# Designing a nanobody against a Triplophysa pyrin domain-containing protein

The target is a pyrin domain-containing protein from Triplophysa.

Target sequence: MMSCVEELLENSLNDLLKDEWTRFLWHLKKHNFSASKLENANVLETVDMMIDQCKKDGAVELTLTILRKMNKNHQAELLEEKVKSSTQL

Starting nanobody, numbered sequentially along the chain: QVQLVESGGGSVQAGGSLRLSCAASGRALGALRMAWFRQAPGKERENVAVISLISGSTYYAESVKGRFTISRDNAKNTVYLQMNSLKPEDTAVYYCAALLEVRGPRPTEEDYDYWGQGTQVTVSS

All structures and binding effects here are computed, and none has been measured.

## Round 1

Predicted binding to the target, given histidine in place of Arg33 and glutamine in place of Val102, drops sharply. The variant has no reliable docked position. In the starting nanobody, Arg33 (CDR1) forms a salt bridge with the target's Glu61, while Val102 (CDR3) rests against target Glu61 and Leu62 and makes a backbone hydrogen bond to Thr65. Shorter, mostly neutral histidine probably cannot keep that bridge, though either mutation could be responsible.

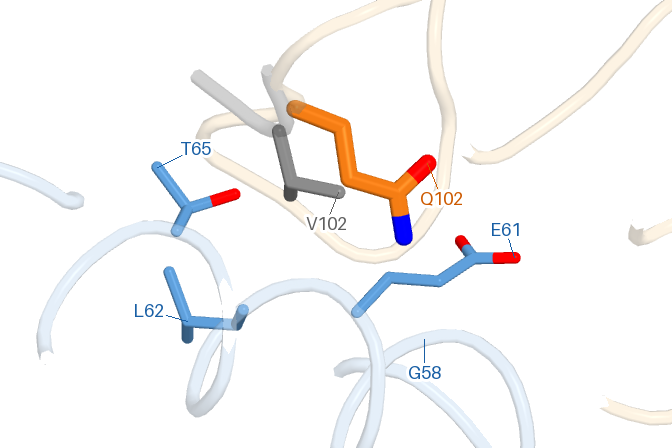
Glutamine in place of Val102, overlaid on the earlier pose near target Glu61, Leu62 and Thr65, with the old side chain gray, the new one orange and target residues blue. Throughout, dashed lines are the polar contacts of just the one model drawn; the text goes by what most predictions agree on, which may be fewer bonds.

## Round 2

Introduced into the working design, tyrosine in place of Gly56 and serine in place of Pro105 produce a large predicted loss in binding. No convincing complex emerges. The binder's Gly56 has no lasting target contact, whereas Pro105 leans on the target's Gln53 and Cys54. Glycine permits unusual backbone angles and proline restricts them, so either change might reshape its loop.

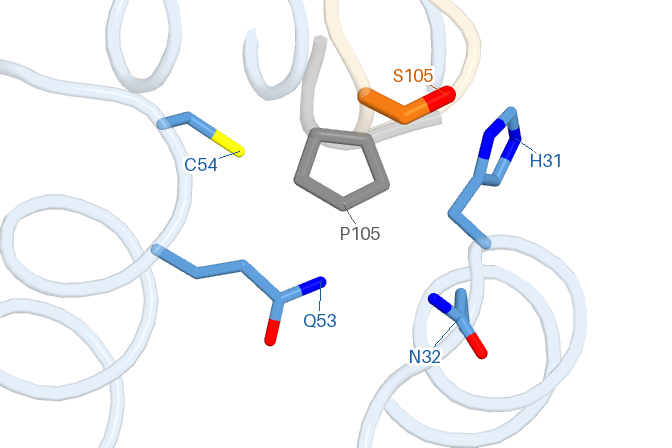
Serine in place of Pro105, with target His31, Asn32, Gln53 and Cys54.

## Round 3

Predicted binding after putting threonine in place of Ser52 and valine in place of Ser55 is much stronger. In CDR2, Ser52 only grazes the target's Asp57 and Glu61, but threonine sits against Asp57 and hydrogen-bonds to it. Val55 trades serine's hydrogen bond to target Asp57 for close contact with Asp57 and Val60, keeping the backbone bond to Thr87.

The binder's Ile54 also gains target Val60 and Lys84, while its Leu32 loses target Leu64. The two branched side chains may seat CDR2 more snugly, although their contributions cannot be separated. Both join the working design.

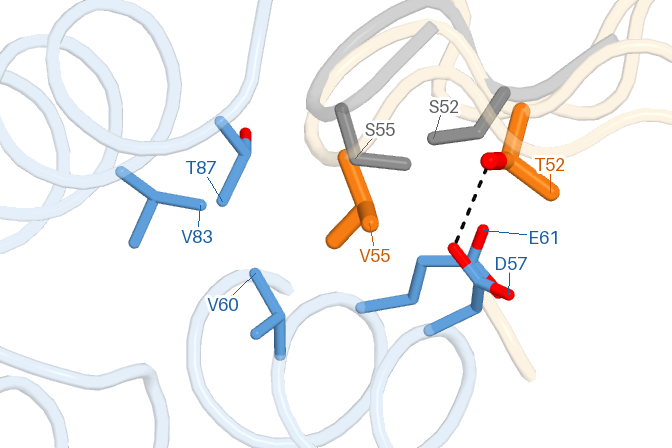
Threonine in place of Ser52 and valine in place of Ser55, with target Asp57, Val60, Glu61 and Thr87.

## Round 4

With arginine in place of Gly30, tyrosine in place of Arg103 and proline in place of Gly104, the nanobody is expected to bind more avidly. Gly30 has no stable contact, while Arg30 lies along the target's Arg68 and makes a backbone hydrogen bond to it, despite their like charges. Tyr103 exchanges arginine's backbone bond to target His31 for contact with His31, Leu62 and Thr65. Pro104 settles against target Cys54 and Leu62, where glycine only brushes His31.

The binder's Leu32 regains target Leu64, but Val55 loses target Val60 and Thr87, and Val102 loses target Leu62. The new rings plausibly compensate by covering a partly nonpolar patch. All three mutations are carried forward.

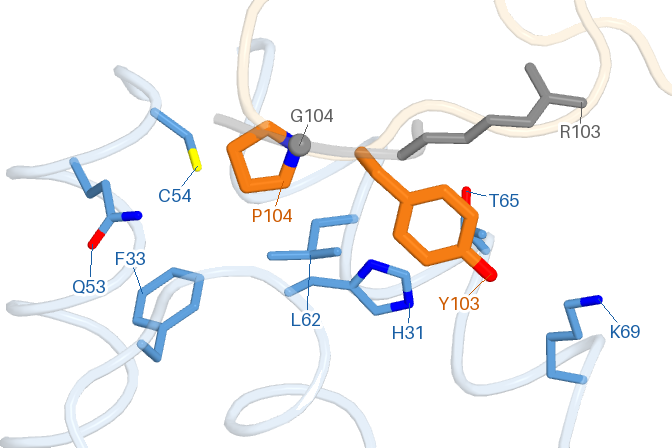
Tyrosine in place of Arg103 and proline in place of Gly104, with target His31, Cys54, Leu62 and Thr65.

## Round 5

If proline goes in place of Leu32 and aspartate in place of Thr52, the working design is predicted to remain by far the better binder. The variant cannot be placed with confidence. Proline removes the leucine that reaches target Glu61 and Leu64, and aspartate brings a negative charge toward target Asp57, threonine's hydrogen-bond partner. Either could be costly.

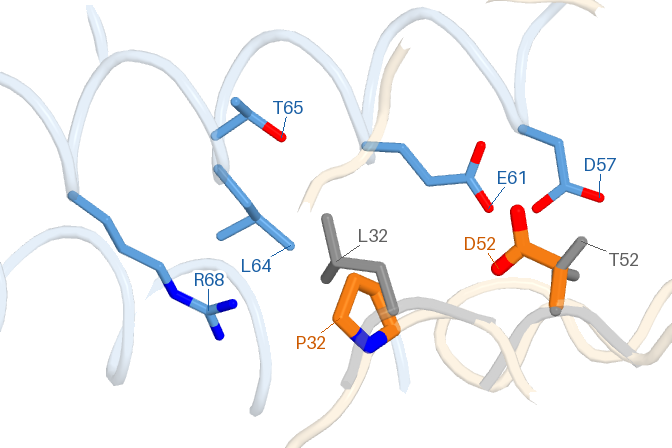
Proline in place of Leu32 and aspartate in place of Thr52, overlaid on the earlier pose near target Asp57, Glu61 and Leu64.

## Round 6

Modelled binding, given tyrosine in place of Arg33, phenylalanine in place of Leu100 and glutamate in place of Pro105, falls steeply. The docking becomes uncertain. In the working design, Leu100 only skims target Thr65 and Arg68, and Pro105 now just brushes target Asn32. Removing the salt bridge to target Glu61 is the clearest suspect, though the CDR3 changes could disturb that loop.

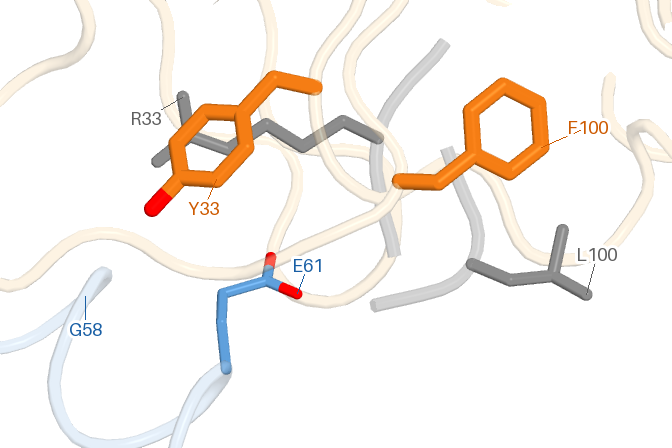
Tyrosine in place of Arg33 and phenylalanine in place of Leu100, with target Gly58 and Glu61.

## Round 7

In the working design, histidine in place of Arg33, glutamine in place of Ile54 and histidine in place of Ser57 bring a large computed loss in binding. No dependable pose is found. Besides the Arg33 bridge, this removes the serine that hydrogen-bonds to target Asp57 and the isoleucine nestled among target Val60, Leu64, Glu80, Val83 and Lys84. Polar glutamine is probably a poor match for that largely greasy site.

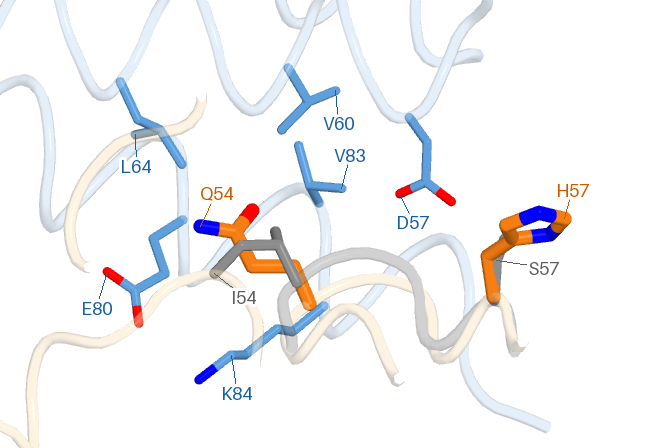
Glutamine in place of Ile54 and histidine in place of Ser57, overlaid on the earlier pose near target Asp57, Val60, Leu64 and Val83.

## Round 8

Binding after placing threonine at both Ser57 and Val102 is predicted to be much weaker. Both new residues keep their predecessors' contacts: Thr57 with target Asp57, and Thr102 with target Glu61 and Thr65. The losses appear elsewhere, as Arg30 and Thr52 drop their hydrogen bonds to target Arg68 and Asp57, and Tyr103 leaves target Leu62. A small shift across the interface is possible, but the local contacts do not explain it.

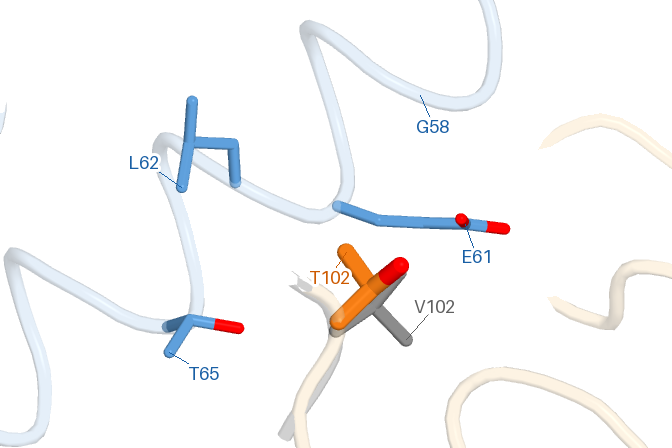
Threonine in place of Val102, with target Glu61, Leu62 and Thr65.

## Round 9

With isoleucine in place of Leu32, valine in place of Leu100 and arginine in place of Tyr103, the nanobody is expected to bind far less avidly. Ile32 keeps target Glu61 but misses Leu64, and neither Val100 nor Arg103 holds a lasting contact. The Arg30 backbone bond also goes, as do contacts from Ile54 to target Lys84 and from Glu101 to target Thr65. The binder's Val55 and Val102 recover earlier contacts, apparently too little to offset these losses and the missing aromatic ring.

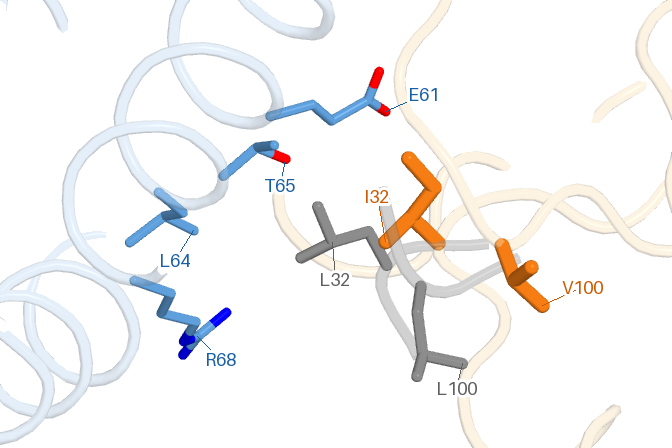
Isoleucine in place of Leu32 and valine in place of Leu100, with target Glu61, Leu64, Thr65 and Arg68.

## Round 10

If methionine goes in place of Glu101 and proline in place of Tyr103, the working design stays well ahead in predicted binding. Met101 touches target Thr65 and Lys69 but cannot form glutamate's salt bridge with that lysine. Pro103 merely grazes target His31, and neighbouring Pro104 moves from target Cys54 and Leu62 to Lys30. CDR3 seems to lose both its charge pairing and its fit.

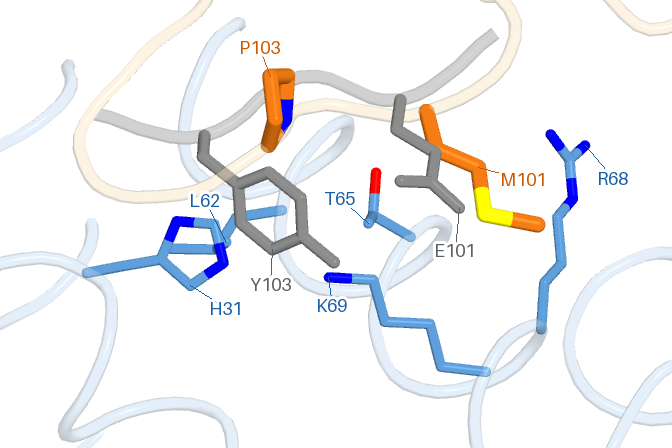
Methionine in place of Glu101 and proline in place of Tyr103, with target His31, Leu62, Thr65 and Lys69.

## Round 11

Predicted binding, given glutamine in place of Arg30, asparagine in place of Arg33 and histidine in place of Val102, declines steeply. No trustworthy binding mode remains. The original residues engage target Arg68, Glu61 and Thr65. Neutral asparagine cannot form the bridge to target Glu61, and histidine may crowd the space valine fills beside it.

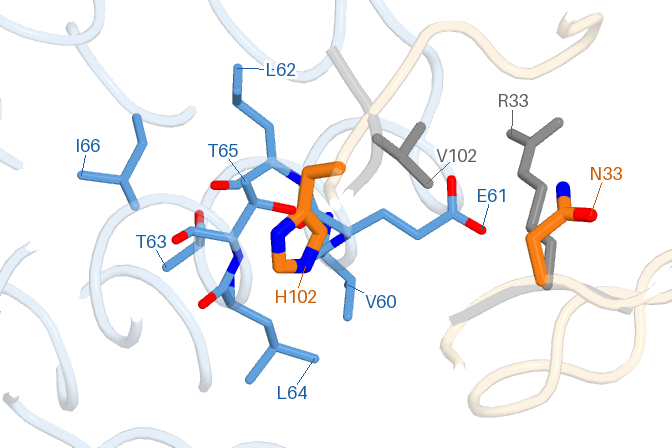
Asparagine in place of Arg33 and histidine in place of Val102, overlaid on the earlier pose near target Glu61, Leu62 and Thr65.

## Round 12

Added to the working design, glycine in place of Thr52 and proline in place of Tyr103 cause a large predicted loss in binding. Glycine has no hydroxyl to offer target Asp57, and Pro103 keeps none of tyrosine's contacts. The binder's Arg30 backbone bond, Glu101 salt bridge and Pro104 contact with target Cys54 also disappear. New links from Val55 to target Val60 and from the Ser57 backbone to target Asp57 seem insufficient to compensate.

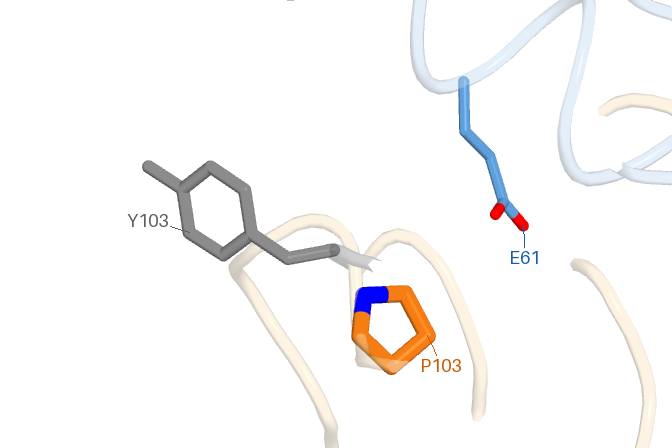
Proline in place of Tyr103, with the old binder overlaid on the new pose and target Glu61 drawn.

## Round 13

Computed binding after putting serine in place of Thr52 and proline in place of Tyr103 is far weaker. Ser52 hydrogen-bonds to target Glu61 instead of Asp57, and Ile54 loses target Lys84. Pro103 makes only glancing contact with target His31, while Pro104 leaves target Cys54 and Leu62. Every variant with Pro103 loses that cysteine contact, suggesting that consecutive prolines distort the loop.

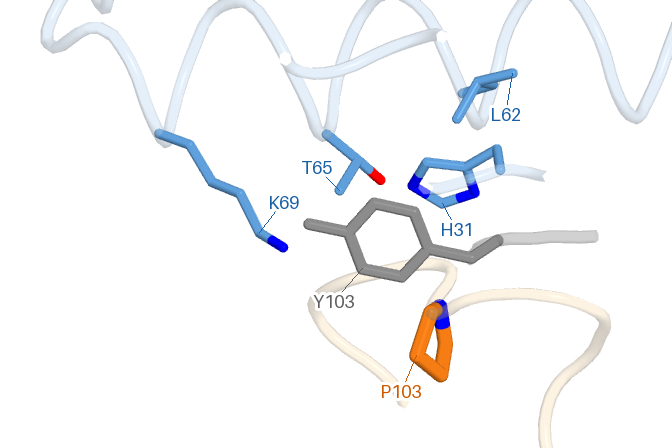
Proline in place of Tyr103, with target His31, Leu62, Thr65 and Lys69.

## Round 14

With isoleucine in place of Arg33, tyrosine in place of Thr52 and leucine in place of Glu101, the nanobody is modelled to bind much less avidly. Its position on the target is unresolved. Hydrocarbon side chains cannot maintain the salt bridges to target Glu61 and Lys69, and tyrosine may be too bulky for threonine's spot beside target Asp57.

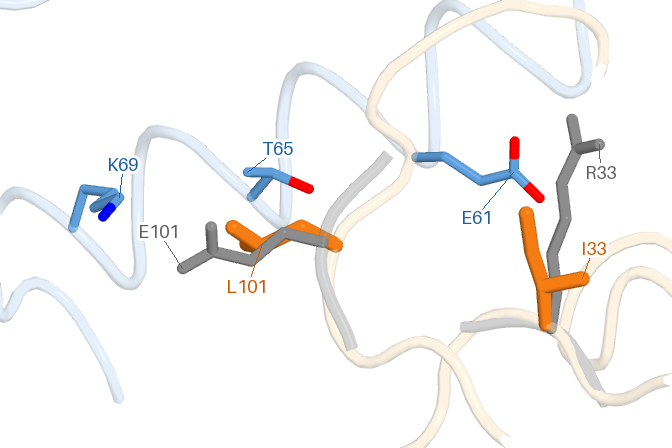
Isoleucine in place of Arg33 and leucine in place of Glu101, overlaid on the earlier pose near target Glu61, Thr65 and Lys69.

## Round 15

If aspartate goes in place of Arg33 and alanine in place of Ser57, the working design is expected to be much the stronger binder. The model finds no credible complex. Aspartate would turn attraction to target Glu61 into repulsion, and alanine lacks the hydroxyl that serine offers target Asp57.

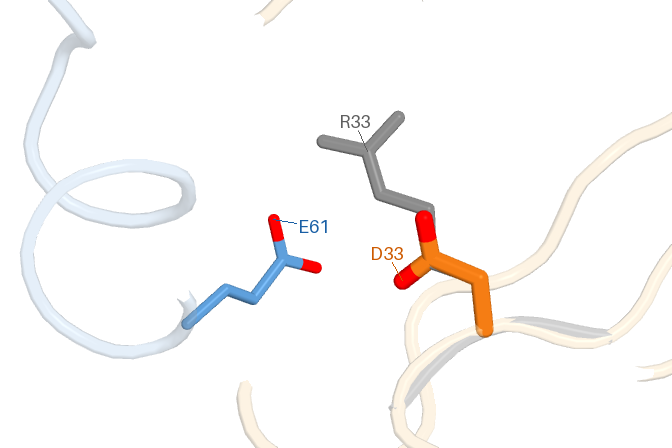
Aspartate in place of Arg33, overlaid on the earlier pose near target Glu61.

## Round 16

Modelled binding, given isoleucine in place of Arg30, glutamine in place of Glu101 and histidine in place of Tyr103, drops a long way. Ile30 keeps only the backbone bond to target Arg68. Gln101 still meets target Thr65 but loses the Lys69 salt bridge. His103 scarcely reaches target His31 and misses Leu62 and Thr65, which suggests that a smaller, more polar ring cannot cover tyrosine's patch.

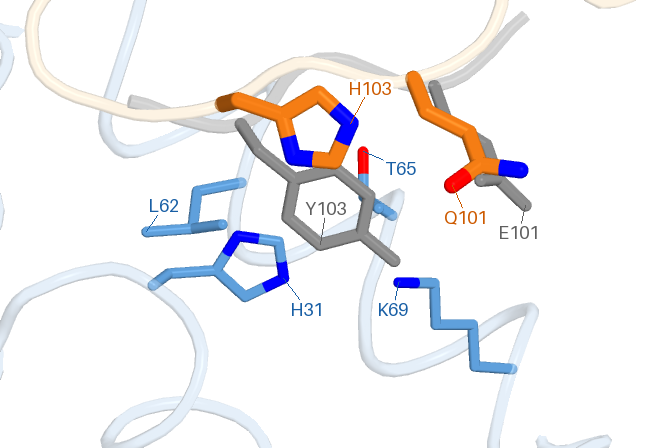
Glutamine in place of Glu101 and histidine in place of Tyr103, with target His31, Leu62, Thr65 and Lys69.

## Round 17

Introduced into the working design, lysine in place of Ile54, phenylalanine in place of Leu100 and glutamine in place of Pro105 produce a steep loss in predicted binding. No pose can be trusted. The binder's Leu100 and Pro105 contact the target only lightly, so suspicion falls on lysine, which would put a charge among target Val60, Leu64 and Val83. Both CDR3 positions, however, also change in other poorly scoring variants.

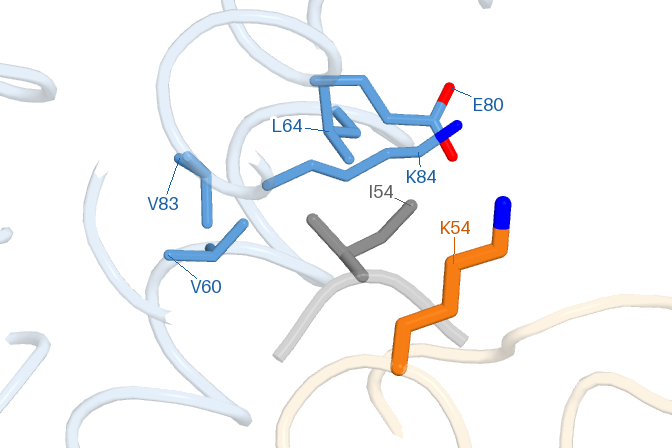
Lysine in place of Ile54, with target Val60, Leu64, Glu80, Val83 and Lys84.

## What this target wants from a binder

The best design overall comes from round 4 and carries Arg30, Thr52, Val55, Tyr103 and Pro104. Its interface is confidently modelled, and its predicted binding is far stronger than the starting nanobody's.

Final sequence: QVQLVESGGGSVQAGGSLRLSCAASGRALRALRMAWFRQAPGKERENVAVITLIVGSTYYAESVKGRFTISRDNAKNTVYLQMNSLKPEDTAVYYCAALLEVYPPRPTEEDYDYWGQGTQVTVSS

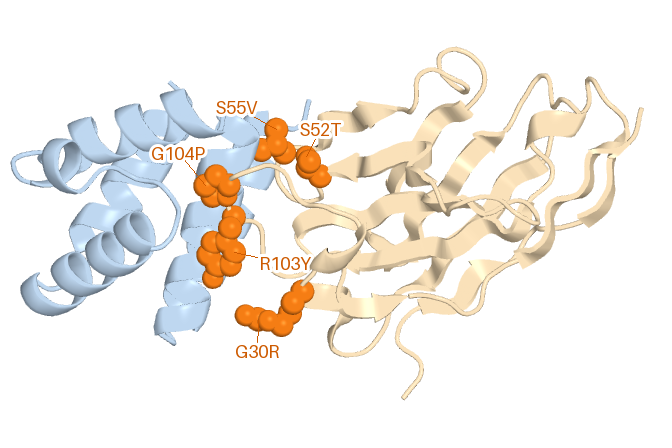
The final complex, with the target pale blue, the binder pale orange and side chains that differ from the start as orange spheres.

The predictions favor complementary charges at binder positions 33 and 101: arginine facing target Glu61 and glutamate facing target Lys69. Around target Asp57, they favor small hydroxyl side chains, Thr52 and Ser57, with Val55 alongside.

They also favor well-fitted nonpolar contacts. The binder's Ile54 sits among target Val60, Leu64 and Val83, with Leu32 also reaching target Leu64. In CDR3, Val102 lies against target Glu61, while Tyr103 and Pro104 cover the patch around target His31, Cys54, Leu62 and Thr65. The binder's Arg30 adds contact with target Arg68, though its charge has no demonstrated benefit.

The predictions disfavor removing either salt bridge, bringing acidic residues toward target Asp57 or Glu61, making binder position 54 polar, and replacing Tyr103 with proline, histidine or arginine. Even conservative swaps can fare badly. Since every round combines mutations, each single-position preference remains an inference.